# A helical minibinder against a Bro-N domain protein

The surface this binder covers is mostly helical, with hydrophobic side chains lying among polar and charged ones. It belongs to a Bro-N domain-containing protein from Dysgonomonas alginatilytica, and the 93-residue minibinder meets it with several helices and a connecting loop.

Target sequence: MESGKLYIKEQENGKTEVIFEPVNNTVWLTKSQIATLLGCYTTTITNHVRAIFKSGVLRENEVSYCYHYTNGNSVDMYNFEMIMALTFRVHSRNSEIFRSWLIKRICSKQSLVMKQLTDERKISLN

Starting binder sequence: SEDEEDEELKFEILNDLKALKTQLSSAKLAKKVIKILVEEFKEGNSEGVLEALKELLKYSPNKKIKKLLKKLIKKLEKVVKKQAKKKKKKKKN

Predicted starting complex, target first:
């Protein structure tokens, strides 16, 4: 299963950019990779994952899978939905950057949909 | 009473979040984010929800959604202010 890419890049001018290169409309990251993304300890991510599953907002079989290495070791992978839920629980500079990016992305998509609906109504009414 | 007003205000906030979700239903990502915000509000993270809604207001071009967001933000600010007051009272006692 291809994991895609999700990380925060610092540009030469000191500005930050979220790099999101999904595969099949998601990414798959380990807890350690999410901790790096959000700028927190892996134990913080572990605790929040547990709390999120306890709350029932996300179902484990829908947002995670266990990757098995040939040496018998394994690691849990988490998708974009879990990363979204985690960013609202982590308090860091990186999580603020990611939350802002996510909200801007929502507003960009909503604006496009409303433009299409408005144009159709103008044609219809005339 | 104050407890009745607080519970009525929380109920209104939950209903307004669900209405916002409906207005954004054509955007699958937005729907998922609003579901997360509902759970964060239920868990007591009113400040986190308020911050997210203010960001949404800042970037939303849709007049109808902005009106709903302004109404929702006003209600949430009351909840955050009451939480801050209770925290200060606890410290003094």

All structures and changes in binding described here come from computer prediction, with no laboratory measurement. Each mutant changes one binder residue in the working design, meaning the best design so far, and is compared with it.

## The loop after helix 3 and the start of helix 4

Asn62→Ile replaces a loop residue that only grazes the target's Met114. Predicted affinity rises, and the mutation enters the working design. Isoleucine rests against both Met114 and Gln110 of the target, and its branched hydrocarbon probably suits the methionine better than a polar amide does.

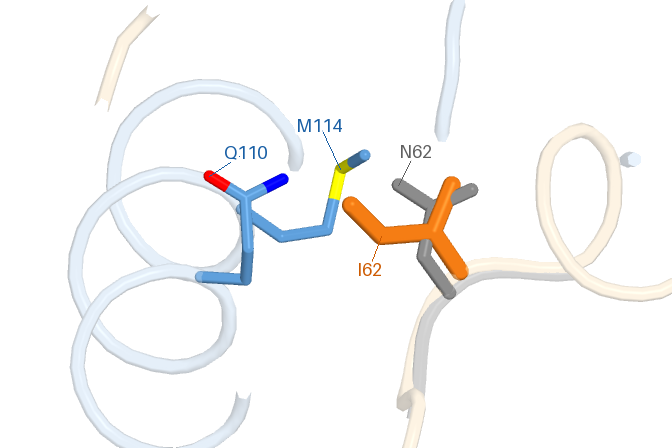
Asn62→Ile near the target's Gln110 and Met114, with the old side chain gray, the new one orange and target residues blue. Only one of the repeated predictions is pictured each time, with dashes for its possible hydrogen bonds; the text goes by what most predictions agree on, which may be fewer bonds.

Lys63→Leu alters a helix 4 residue with no consistent target contact. Predicted binding holds level, and lysine stays. Leucine finds no lasting partner either, so the added hydrophobic surface presumably has nothing to cover.

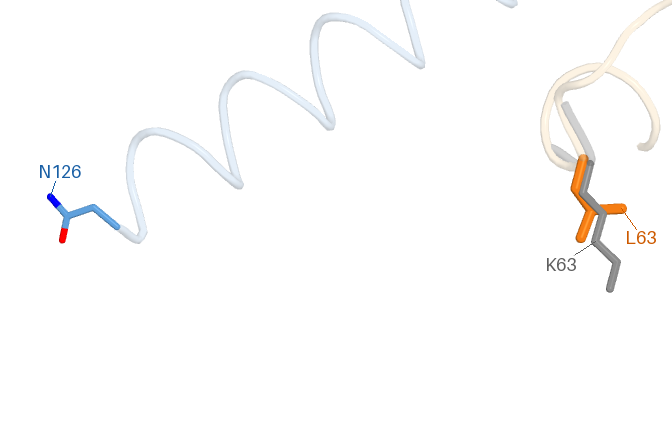
Lys63→Leu, shown with the target's Asn126.

Farther along helix 4, Ile65→Asn changes a side chain that lightly touches the target's Gln110. The mutant is predicted to bind worse and is dropped. Asparagine makes the same faint contact, leaving the loss unexplained, though a polar residue might support the binder's own fold less well.

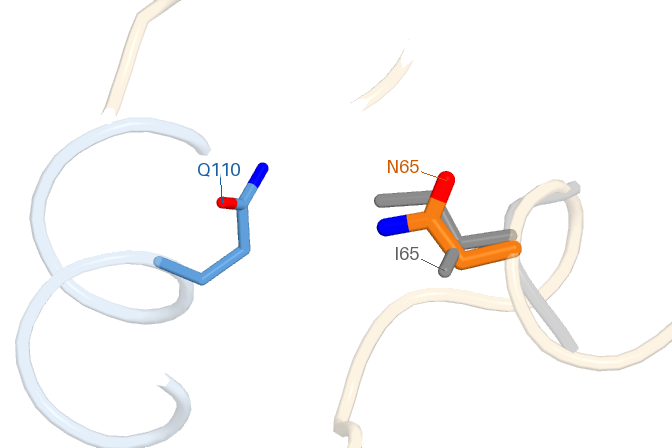
Ile65→Asn beside the target's Gln110.

Back in the loop, Pro61→Arg removes a ring that lies against the target's Gln110 and Ser111. The prediction is essentially unchanged, so proline remains. Arginine merely brushes Ser111, suggesting that the proline's contacts contribute little.

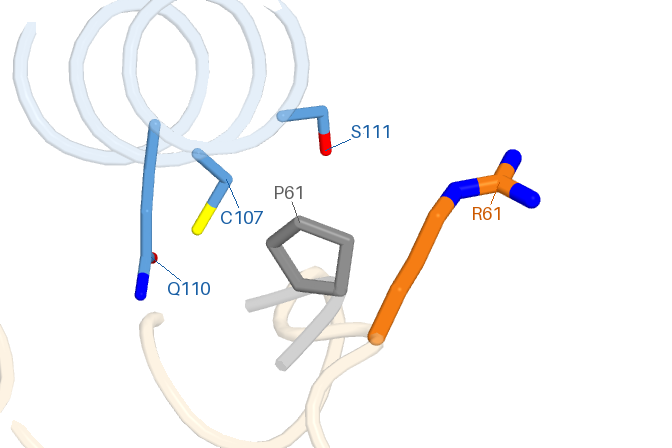
Pro61→Arg with the target's Cys107, Gln110 and Ser111.

## Helix 2 and the surface around the target's Met84 and Phe88

Lys32→Tyr replaces a side chain resting on the target's Met84. The mutation is predicted to diminish binding and is set aside. Tyrosine touches the target's Glu81 as well as Met84, but it lacks a positive charge. That may matter beside Glu81, which forms a salt bridge with Lys32 in the starting model.

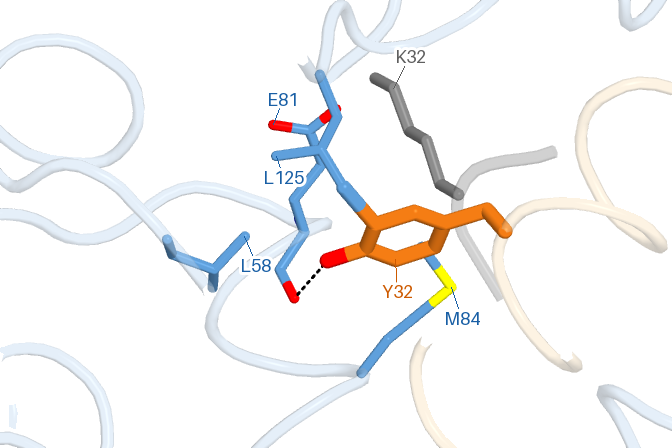
Lys32→Tyr among the target's Leu58, Glu81, Met84 and Leu125.

Leu29→Ala shortens a residue nestled among the target's Met84, Leu102, Arg105 and Ile106. This mutant comes out behind in the prediction, and leucine is retained. Alanine reaches only Ile106, which the binder's Ala30 now stops touching. The likely cost is hydrophobic contact lost with too little in return.

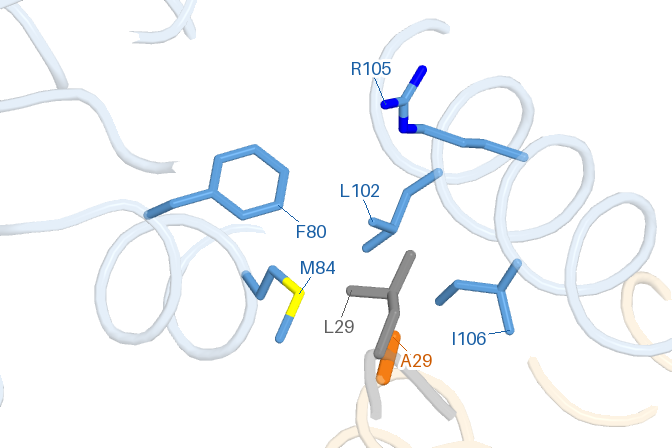
Leu29→Ala near the target's Met84, Leu102, Arg105 and Ile106.

Leu29→Asp puts a negative charge in place of that same leucine. By the model, this mutant is more likely to bind, and it becomes the working design. Aspartate only skims the target's Arg105, Ile106 and Lys109, and the binder's Ala30 again loses Ile106. Attraction to the nearby arginine and lysine may repay the lost packing, a compensation that alanine cannot offer.

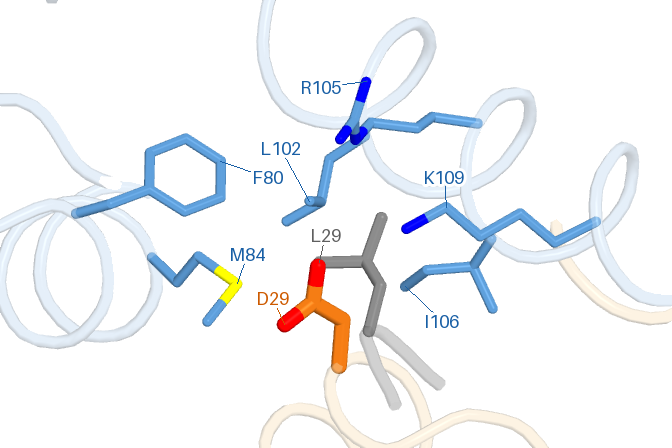
Leu29→Asp with the target's Met84, Leu102, Arg105, Ile106 and Lys109.

Leu37→Ala trims a side chain lying against the target's Phe88. Predicted affinity falls sharply, and the mutation is rejected. Alanine has no stable target contact, and the binder shifts, pulling its Val33 off the target's Leu102 and its Lys35 off the target's Val57. Leucine's fit against the aromatic ring seems to help hold the whole helix in position.

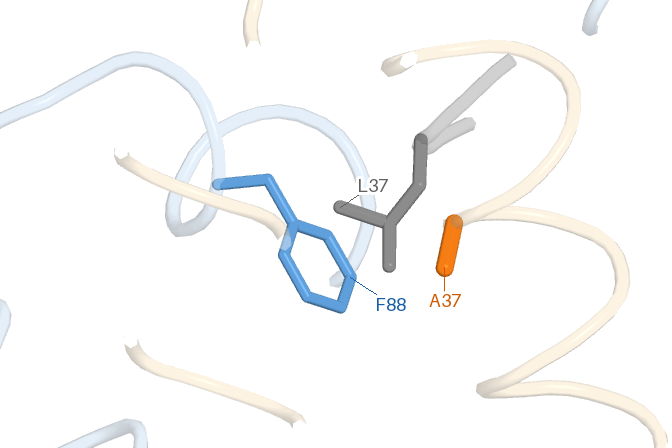
Leu37→Ala opposite the target's Phe88.

Next door, Ile36→His changes a residue seated on the target's Met84, Ala85 and Phe88. The mutant is predicted to bind far worse, so isoleucine stays. Histidine touches the target's Leu58 and Ala85 but leaves Met84 and Phe88, while the binder's Val33 loses the target's Leu102. A flat, polar ring is probably a poor match for this nonpolar patch.

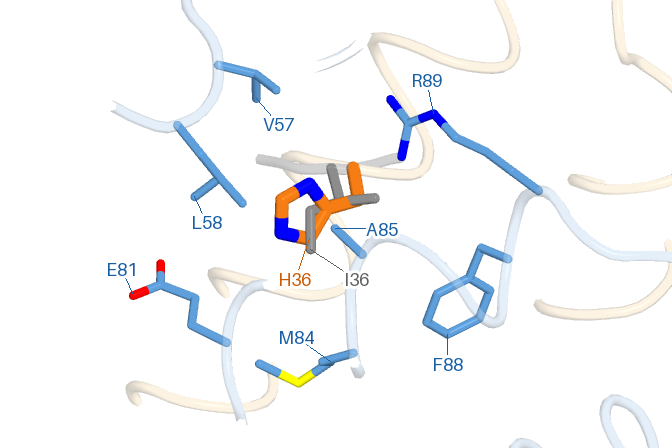
Ile36→His among the target's Leu58, Met84, Ala85 and Phe88.

## Around the target's Ile106, Cys107 and Gln110

Ser60→Met lengthens a loop residue that just reaches the target's Cys107 and Gln110. The change is predicted to boost binding and is carried forward. Methionine settles against both, probably because its long, flexible chain fills space that serine leaves open. Elsewhere, the binder's Ser26 meets the target's Val113, its Ala30 regains the target's Ile106, and its Glu43 replaces Glu40 against the target's Arg89.

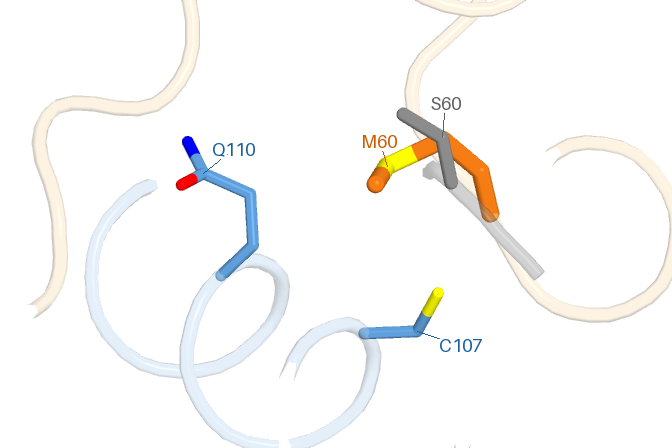
Ser60→Met beside the target's Cys107 and Gln110.

Pro61→Met revisits the proline, which now sits against the target's Ser111. The model finds little difference, and the working design is unchanged. Like arginine before it, methionine only grazes Ser111, so extra length appears to buy nothing here.

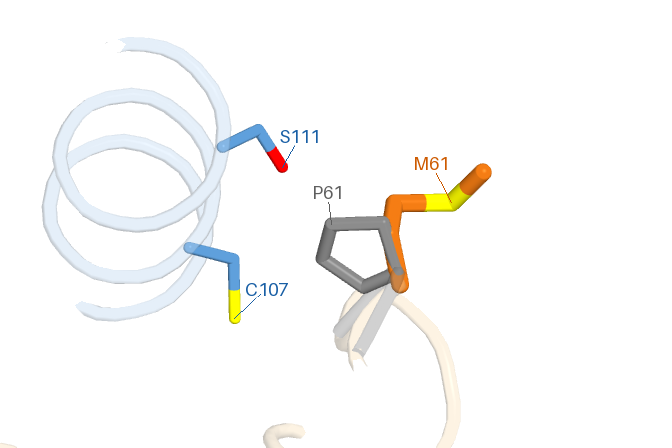
Pro61→Met near the target's Cys107 and Ser111.

On helix 2, Ala30→Trp enlarges a small residue touching the target's Ile106. The mutant comes out far behind in the prediction and is discarded. Tryptophan reaches the target's Ile103, Ile106 and Cys107, but the binder moves, and its Leu24, Ser26 and Val33 lose their holds on the target's Gln110, Val113 and Leu102, respectively. The bulky ring probably acts as a wedge, gaining local contact at the expense of the wider fit.

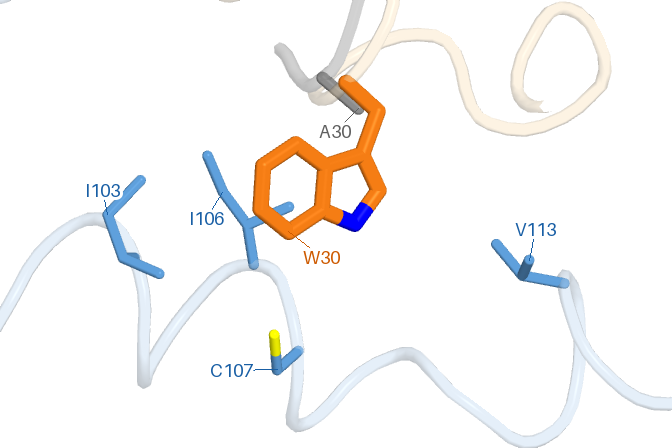
Ala30→Trp with the target's Ile103, Ile106, Cys107 and Val113.

Met60→Ile swaps out the methionine lying on the target's Cys107 and Gln110. Predicted affinity falls, and methionine is kept. Isoleucine holds Cys107 but loses Gln110, and the binder's Leu24, Ser26 and Ala30 lose contacts too. Together with the serine result, this suggests that reach and flexibility matter, beyond simply being hydrophobic.

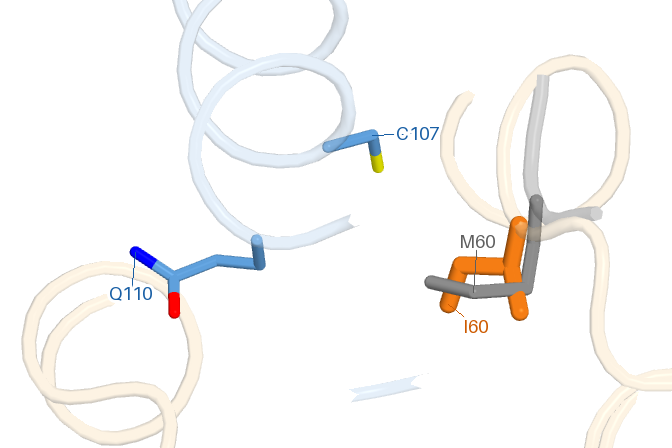
Met60→Ile beside the target's Cys107 and Gln110.

Ala30→Gly removes the methyl group that meets the target's Ile106. The mutant is predicted to bind better and takes over as the working design. Glycine makes only faint contact with Ile106, so new packing does not explain the gain. Given the tryptophan result, space may be tight enough here to offset glycine's usual cost to helix stability.

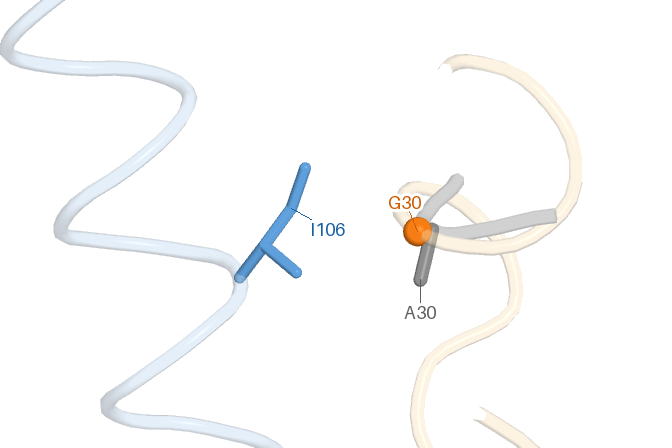
Ala30→Gly opposite the target's Ile106.

## The far end of helix 2 and the face of helix 3

Glu39→Lys reverses the charge of a residue resting on the target's Ser55 and Val57. This mutant is less likely to bind, by the model, and glutamate stays. Lysine keeps Val57 but loses Ser55, and the binder's Lys35 gives up its hydrogen bond to the Val57 backbone. A positive charge may sit poorly near both that lysine and the target's Arg89.

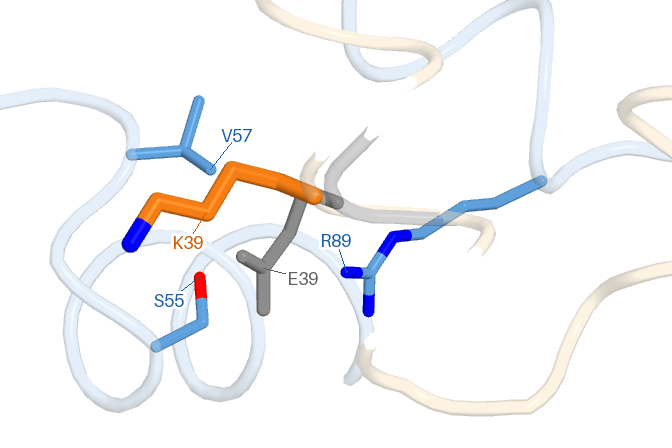
Glu39→Lys near the target's Ser55, Val57 and Arg89.

Tyr59→Val takes an aromatic ring on helix 3 away from the target's Lys104 and Cys107. Predicted affinity drops steeply, and the mutation is not kept. Valine still touches both, but the binder's Glu55 loses its hydrogen bond to the target's Ser100, and its Asp29 leaves the target's Met84. The broad ring probably covers this surface, and steadies the helix, better than a short branched chain can.

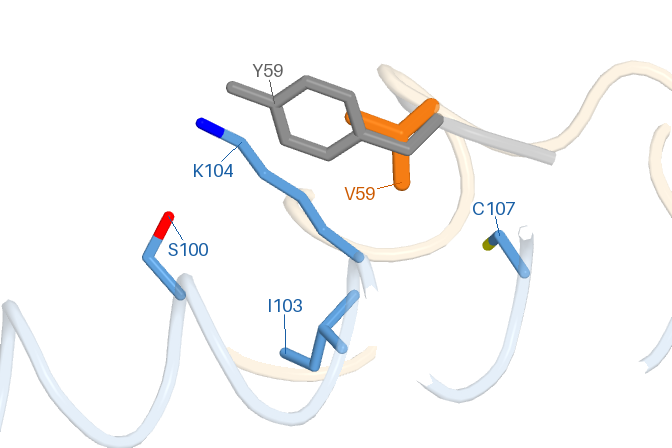
Tyr59→Val with the target's Ser100, Ile103, Lys104 and Cys107.

## What this surface asks of a binder

The best design overall carries Leu29→Asp, Ala30→Gly, Ser60→Met and Asn62→Ile. It is predicted to bind far better than the starting design, and its interface is modelled with confidence.

Final binder sequence: SEDEEDEELKFEILNDLKALKTQLSSAKDGKKVIKILVEEFKEGNSEGVLEALKELLKYMPIKKIKKLLKKLIKKLEKVVKKQAKKKKKKKKN

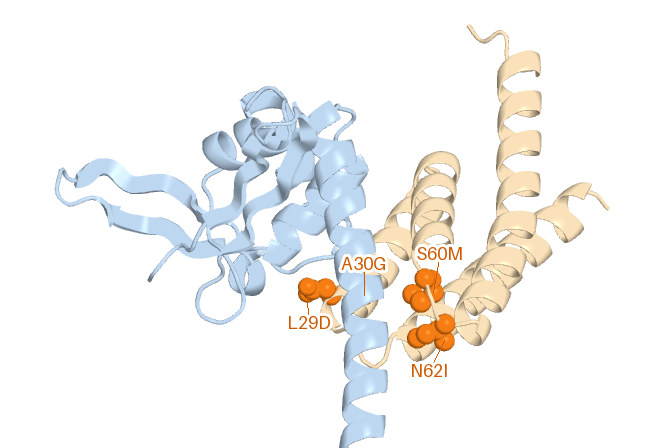
The final complex, with the target pale blue, the binder pale orange and the side chains that differ from the start as orange spheres.

The predictions favor a hydrophobic center, with the binder's Ile36 and Leu37 on the patch around the target's Phe88, and a broad aromatic Tyr59 across the target's Lys104 and Cys107. In the binder's loop, they favor long, flexible Met60 by the target's Cys107 and nonpolar Ile62 against its Gln110 and Met114. Binder position 30 does best with no side chain, and position 65 prefers isoleucine to asparagine.

Charge appears to help where it complements the target. In the final model, the binder's Asp29 forms a salt bridge with the target's Arg105, and its Lys32 with the target's Glu81, while Glu39 lies against the target's Ser55 and Val57. Binder positions 61 and 63 tolerate the substitutions tried. The predictions argue most strongly against shrinking the binder's Leu37 or Tyr59, placing a polar ring at position 36, or crowding position 30.